# A nanobody against a stress-response A/B barrel protein

Our starting nanobody lays its CDR3 along a strand of the target, backbone to backbone, while CDR1, CDR2 and the framework meet the helical surface next door. The target is a stress-response A/B barrel domain-containing protein from Alcaligenaceae.

Here is the target: MFRHIVMLSFHHPLPPGDHDEIVRMCQTIQNELAGVLELRFVTNSSDRAHSYTHAFVADFVDAAAHDEYQQAPAHLPLKQKISTLARQLIVLDYEA

And here is the nanobody: QVQLQESGGGLVQAGGSLRLSCAVSGSIYSIHDSDWYRQAPGKQRELVASLTSGGSTNYADSVKGRFTITRDNAKNTVYLQMNSLKPEDTAVYYCHALLLINARASIYEFYWGQGTQVTVSS

Modelled complex:
């Protein structure tokens, strides 16, 4: 299993409507791509979060499934939405 | 500091071609993802082309088969080859990229260029 975690900072506080849309996009991707075991968009509840208010937490069957996700047309709407809202990402990838 | 600078815009007749360049200046480790957007007067900014780190491309339906996005990693430059141009392609074109700033810390940052005008006359 390959785990992909992306911690995000945003230019502005994320509006609830945008949050809900991102959650729906995650559900669509998980339903459409068999190699995506789980894809969650979560709020960082830590008092040590600094500017990283949210994260994607994703589990893939393997590293190849993660590569397919990154290139998949189904991922593009989520990537586009994040690219217009986010300021900075920190990425943690590992084999579980 | 890190900047994206577009070039290659201008005036061209319908049916003609232009090649846009987006040069990344400053200290970066790599260009991860890159995109071209455009905005015509009175319209919303729209995605034209995208290129992932893995080499996958996607295009708006209105430009498929006419436009090609490429990247030269050695020059830290992204290109948009625009062929068979139509008056409807008239817009300001913006480069947008996700840049790997610190490879050791896995820190990525989004940047926009200032835009370059493309005008297609009939």
């Amino acid at each position: 299993m390959f785990r992909h975690i992306v911690m995000l900072s945003f230019h502005h506080p994320l509006p609830p409507g945008d949050h809900d849309e991102i959650v729906r996009m995650c559900q669509t991707i998980q339903n459409e791509l068999a190699g995506v075991l789980e894809l969650r968009f979560v709020t960082n509840s830590s008092d040590r979060a600094h500017s990283y208010t949210h994260a994607f937490v994703a589990d893939f069957v393997d590293a190849a499934a993660h590569d397919e996700y990154q290139q998949a047309p189904a991922h593009l709407p989520l990537k586009q939405k994040i690219s217009t809202l986010a300021r900075q990402l920190i990425v943690l990838d590992y084999e579980a | 500091q890190v900047q994206l600078q577009e070039s290659g815009g201008g005036l061209v007749q319908a049916g003609g071609s232009l090649r846009l360049s987006c040069a990344v200046s400053g200290s970066i480790y790599s260009i991860h993802d890159s995109d071209w957007y455009r905005q015509a007067p009175g319209k919303q900014r729209e995605l034209v082309a995208s290129l992932t780190s893995g080499g996958s491309t996607n295009y708006a339906d209105s430009v498929k088969g006419r436009f090609t996005i490429t990247r030269d990693n050695a020059k830290n430059t992204v290109y948009l080859q625009m062929n068979s141009l139509k008056p409807e392609d008239t817009a300001v074109y913006y480069c947008h990229a996700l840049l790997l700033i610190n490879a050791r810390a896995s820190i990525y940052e989004f940047y926009w260029g200032q835009g370059t005008q493309v005008t297609v006359s009939s």

Numbering runs sequentially along each chain, not by an antibody scheme. The binder's Ser106, Tyr108 and Phe110 make backbone hydrogen bonds with the target's Val91, Leu89 and Arg87. On the helical side, binder Asp33 forms a salt bridge with target Lys79.

Nothing here has been assayed: every structure and every effect on binding is a model's prediction. We compare each mutant with the reference, meaning the best design so far.

## CDR2 and the helical surface

We begin with p.Leu51Asn, at a CDR2 leucine that has no lasting contact with the target. The prediction: no change in binding. Asparagine also stays out of contact, which probably explains it, and we keep the starting design.

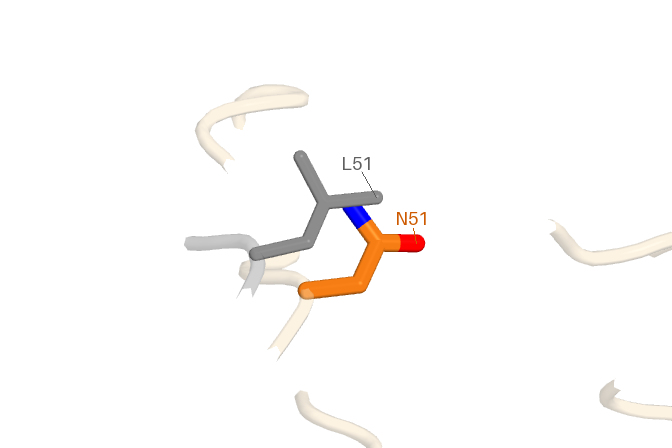
Here is p.Leu51Asn, old side chain gray and new orange; target residues, blue in close-ups, are too distant to appear. Dashes in these pictures mark polar contacts in a single prediction; the description keeps to bonds found in a majority of the models.

Next we pair p.Leu51Tyr with p.Asn58Phe, whose asparagine rests on target Leu76. The sequence containing both is predicted to bind about as tightly as the reference. Tyr51 finds no stable partner, and Phe58 takes over at Leu76. Contacts gained with target Lys79 and Gln80 may offset packing lost at Val91. We keep neither substitution.

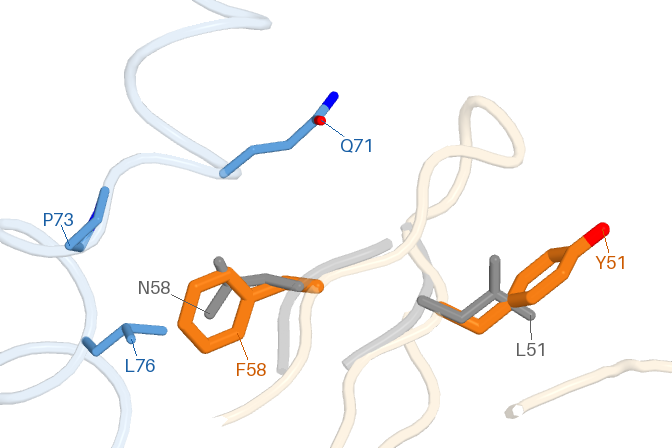
We see p.Asn58Phe and p.Leu51Tyr with target Gln71, Pro73 and Leu76, the old binder laid onto the new pose.

## CDR3 and the target strand

Now p.Phe110Tyr. The phenylalanine sits where the target's helix leads into its strand, against Ile82, Ser83, Ala86 and Leu89. After this substitution, we expect a gain in affinity. Tyrosine keeps the backbone bond to Arg87 and that packing, except at Ile82. Its hydroxyl may suit this partly polar corner, though no new contact explains the gain. This becomes our reference.

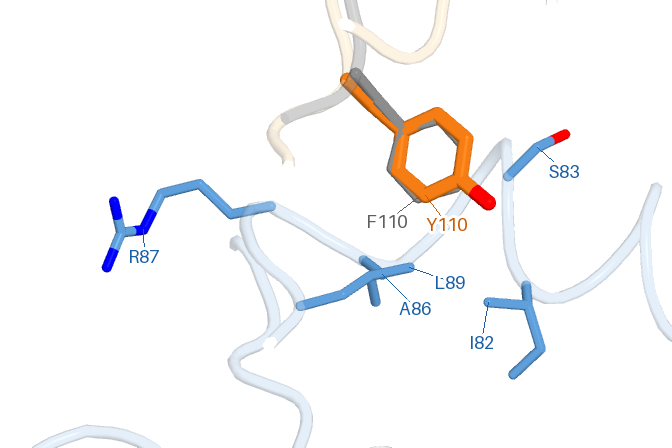
This is p.Phe110Tyr among target Ile82, Ser83, Ala86, Arg87 and Leu89.

Take p.Asp33Tyr with p.Tyr108Met. The aspartate pairs with target Lys79; the tyrosine leans on target Val91 and bonds to the Leu89 backbone. The computed verdict: a far worse binder. The model cannot place it reliably. Losing the charge pair, the ring, or both could be responsible.

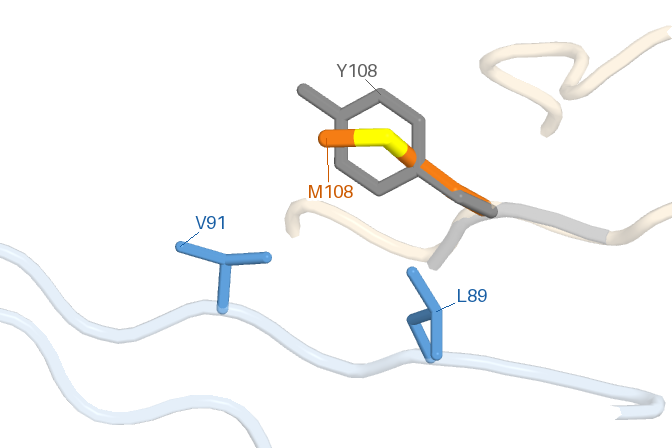
The p.Tyr108Met substitution appears beside target Leu89 and Val91.

What about p.Leu98Val, at a CDR3 leucine that presses against target Leu89? The sequence containing it is predicted to bind far more loosely. No dependable pose emerges. Valine is shorter and branches closer to the backbone, so it plausibly cannot fill the same space.

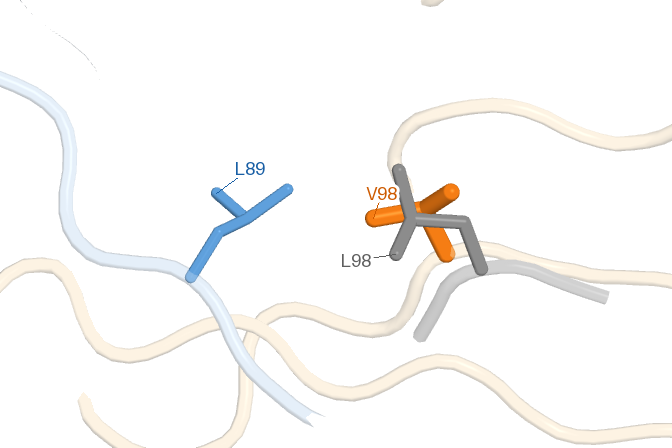
Here p.Leu98Val is drawn with target Leu89.

With p.Tyr110Glu we replace the ring lying against target Ser83, Ala86 and Leu89. Afterward, the binder is expected to show a large loss in affinity. Its placement becomes uncertain. Glutamate gives up a broad packing surface and brings a charge that is probably costly to shield from water.

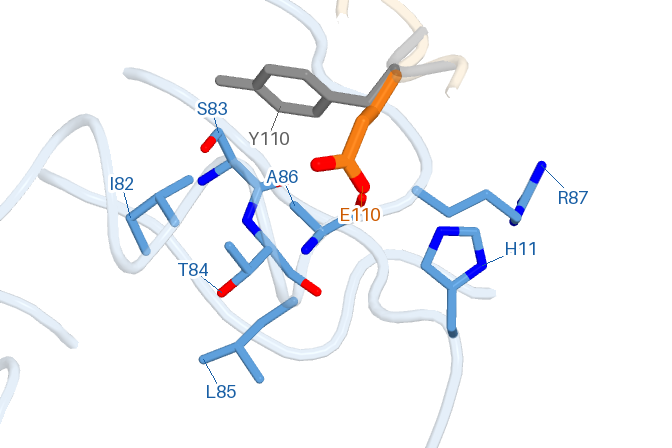
We see p.Tyr110Glu laid onto the earlier pose, near target residues including His11, Ser83, Ala86 and Arg87.

Now we combine p.Thr52Gln with p.Tyr110Val. The threonine only grazes target Lys79, while the tyrosine fills the corner just described. The prediction: a much worse binder. Gln52 merely brushes target Gln70, Gln71 and Leu76. Val110 keeps Ala86 and its backbone bond but loses Ser83 and Leu89, and binder Glu109 loses its salt bridge to target Arg87. Lost packing is a likely cause, though we cannot separate the substitutions.

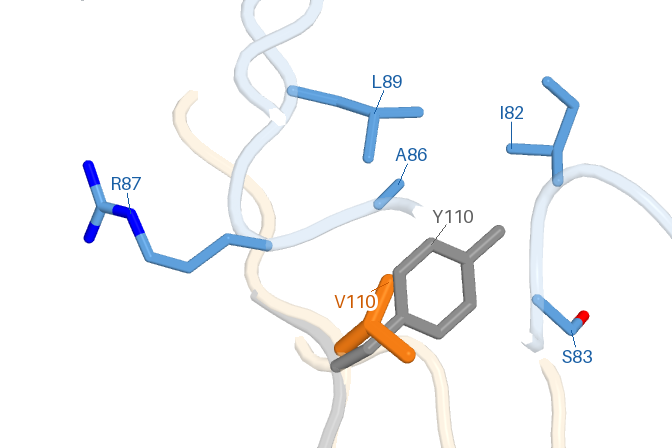
This view shows p.Tyr110Val with target Ile82, Ser83, Ala86, Arg87 and Leu89.

Consider p.Leu98Ile, which swaps the leucine touching target Leu89 for its isomer. This sequence is modelled as binding far more loosely. There is no trustworthy pose to inspect. Isoleucine has leucine's size but valine's early branch, which suggests that shape matters here beyond greasiness.

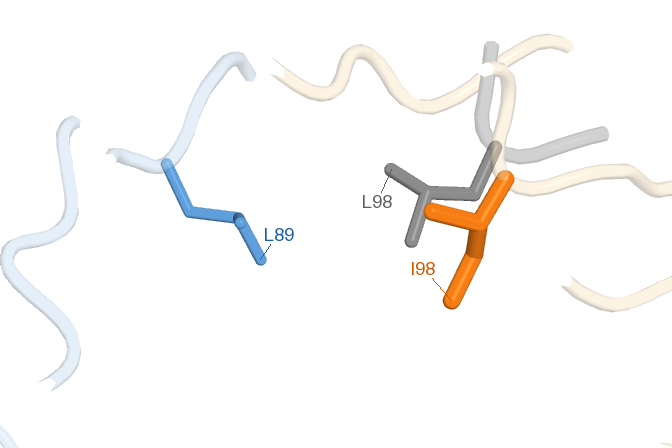
Here is p.Leu98Ile next to target Leu89.

Next come p.Ile107Phe and p.Glu109Arg. The isoleucine lies on target Gln88 and Ile90; the glutamate touches Gln88 and makes that salt bridge with Arg87. After both, the binder shows a predicted gain in affinity. Phe107 rests on Gln88, and Arg109 lies along Arg87 and Gln88 despite the neighboring positive charge. Binder Ser106 and Tyr108 regain packing against target Val91 and Leu89, while binder Asp33 loses its packing against Lys79. Perhaps a closer fit along the strand outweighs the repulsion. We carry both forward.

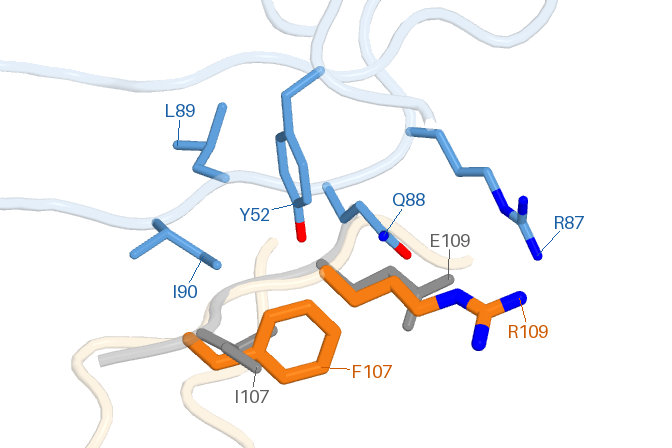
We see p.Ile107Phe and p.Glu109Arg with the target's Tyr52, Arg87, Gln88, Leu89 and Ile90.

On this reference, p.Leu98Phe puts a ring where leucine meets target Leu89. The model's answer: a far worse binder. Phe98 still reaches Leu89, but binder Tyr108 no longer packs there, so the extra bulk may be crowding a neighbor.

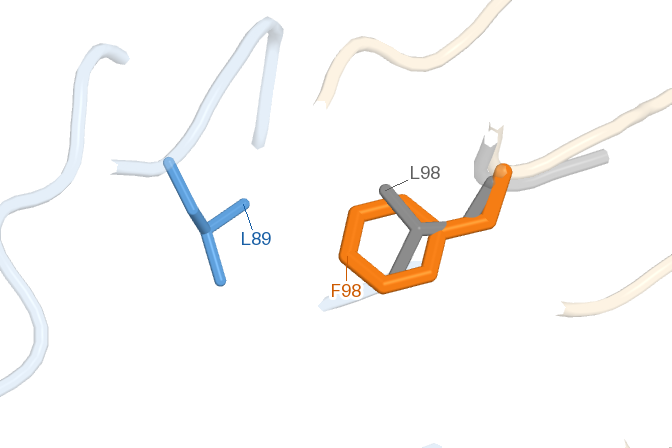
This is p.Leu98Phe beside target Leu89.

Now p.Arg104Pro with p.Tyr110Phe. The arginine has no consistent target contact; the tyrosine touches target Ser83, Ala86, Arg87 and Leu89. The sequence containing both is predicted to bind much more loosely, and its pose is unresolved. Phenylalanine undoes an earlier gain, but the starting design docks with it, so I suspect proline also distorts the loop. This pair cannot settle that.

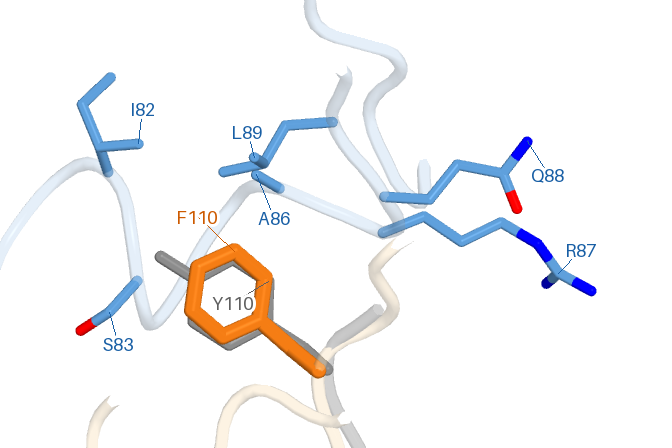
Here p.Tyr110Phe appears with target residues including Ser83, Ala86, Arg87 and Leu89.

## CDR2 and the surface around target Lys79

We turn to p.Thr52Tyr and p.Ser56Ile. Both small residues skim target Gln71, and the threonine also skims Lys79. After these substitutions, we expect higher affinity than the reference. Binder Tyr52 lies against target Leu76 and Lys79 and hydrogen-bonds to Gln80, while Ile56 settles on Gln71. The larger side chains seem to close a gap, though binder Tyr110 loses touch with target Leu89. The pair shares the credit and enters the reference.

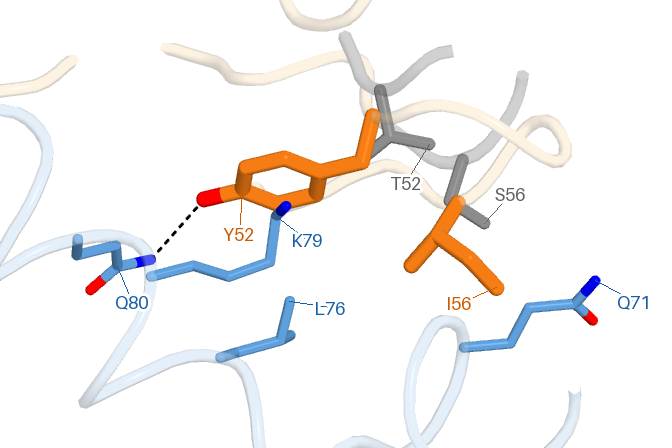
We see p.Thr52Tyr and p.Ser56Ile with target Gln71, Leu76, Lys79 and Gln80.

## The paired strands and their flanks

Take p.Tyr108Asn with p.Tyr110Met. The first ring covers target Leu89 and Val91, the second Ser83, Ala86 and Arg87. The prediction: a worse binder. Both positions keep their backbone bonds, but Asn108 loses its packing and Met110 loses Ser83. The nanobody shifts, gaining other helical contacts while its Tyr52 leaves Leu76 and Gln80. The rings may help set the whole binder's angle.

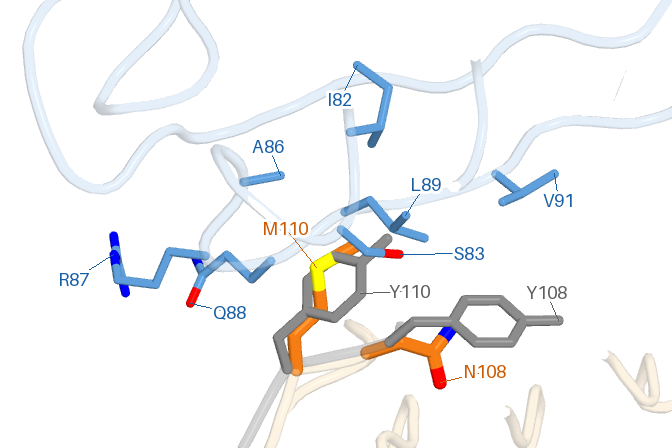
Here are p.Tyr108Asn and p.Tyr110Met with target residues including Ser83, Ala86, Arg87, Leu89 and Val91.

Next, p.Ala105Phe joins p.Tyr108Met. The alanine just reaches target Ile90, and the tyrosine spans Leu89 and Val91. This sequence is computed to bind far more loosely. Phe105 finds no lasting partner; Met108 holds Leu89 but not Val91. The pose moves again, and although binder Asp35 replaces Asp33 at target Lys79, binder Tyr52 loses Leu76 and Gln80. That fits a role for the ring at 108, without isolating it.

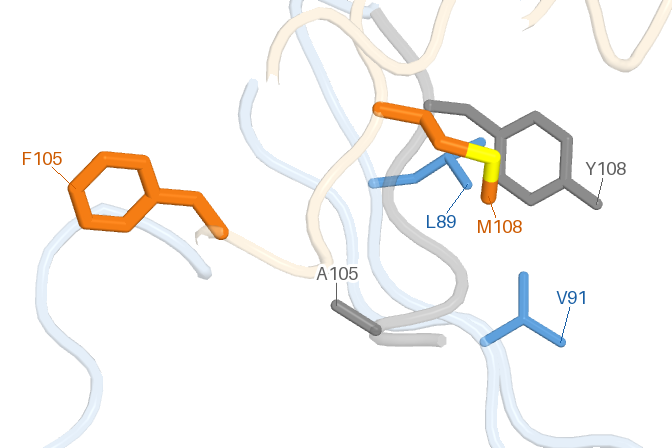
This view shows p.Tyr108Met and p.Ala105Phe with target Leu89 and Val91.

Consider p.His96Gly with p.Ser106Tyr. The histidine rests on target Ser83; the serine touches Val91 and bonds to its backbone. After both, the binder shows a large predicted loss in affinity. Gly96 is out of contact, and Tyr106 only grazes target Val91 and Leu92, without the backbone bond. The binder shifts, again weakening the contacts of its Tyr52. A cavity at 96 or excess bulk at 106 could be responsible.

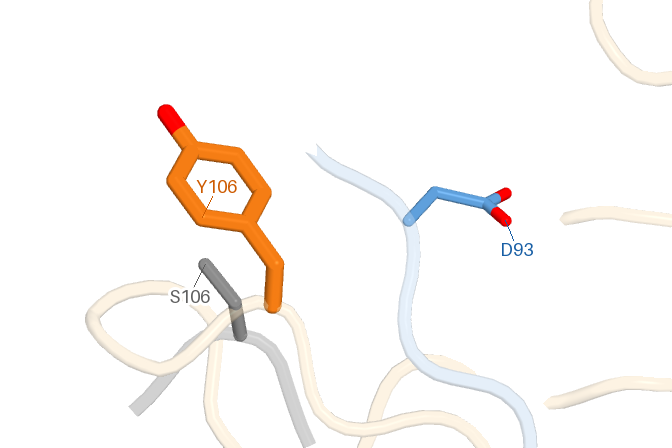
We see p.Ser106Tyr near target Asp93, the old binder laid onto the new pose.

We revisit p.Leu98Phe, now with the altered CDR2 and with leucine still against target Leu89. The computed result: a worse binder. Phe98 keeps that contact, and binder Arg109 and Tyr110 gain packing at target Arg87 and Leu89. Yet binder Tyr108 again stops packing against Leu89, suggesting the same crowding. Leucine stays.

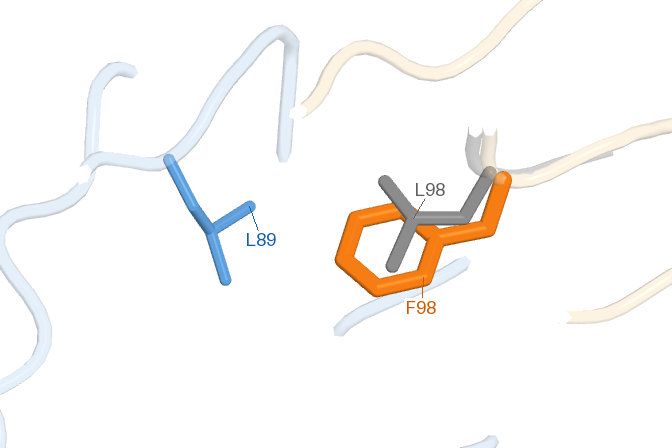
Here p.Leu98Phe is shown with target Leu89.

## The whole interface

The best design carries p.Thr52Tyr, p.Ser56Ile, p.Ile107Phe, p.Glu109Arg and p.Phe110Tyr. It is predicted to bind far better than the start, with a confidently modelled interface.

Its sequence is: QVQLQESGGGLVQAGGSLRLSCAVSGSIYSIHDSDWYRQAPGKQRELVASLYSGGITNYADSVKGRFTITRDNAKNTVYLQMNSLKPEDTAVYYCHALLLINARASFYRYYWGQGTQVTVSS

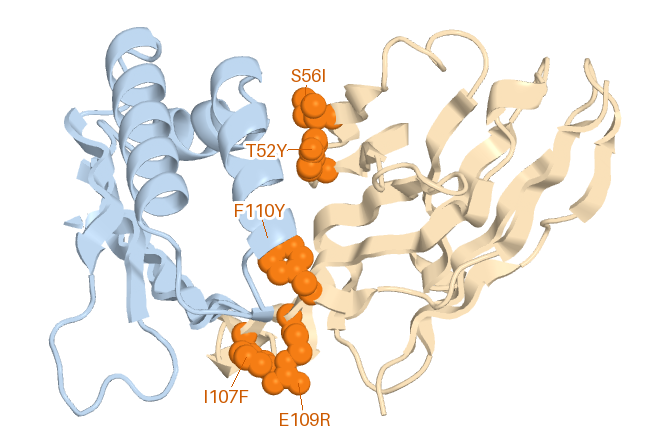
The final complex shows the target pale blue, the binder pale orange, and side chains that differ from the start as orange spheres.

So what does this target want? The predictions favor a CDR3 whose positions 106, 108 and 110 pair with the target backbone at Val91, Leu89 and Arg87. The clearest side-chain preferences, from single substitutions, are tyrosine at binder position 110 and leucine at 98. Paired substitutions also support Tyr108, His96 with a small Ser106, and Phe107 with Arg109, even at the cost of a salt bridge.

On the helical side, they favor the binder's larger Tyr52 and Ile56 together, reaching target Gln71, Leu76, Lys79 and Gln80, with acidic Asp33 kept opposite Lys79. The changes tried at binder positions 51 and 58 bring no predicted benefit. And they steer us away from early-branching or aromatic residues at 98, from giving up the rings at 108 and 110, and, more tentatively, from proline at 104.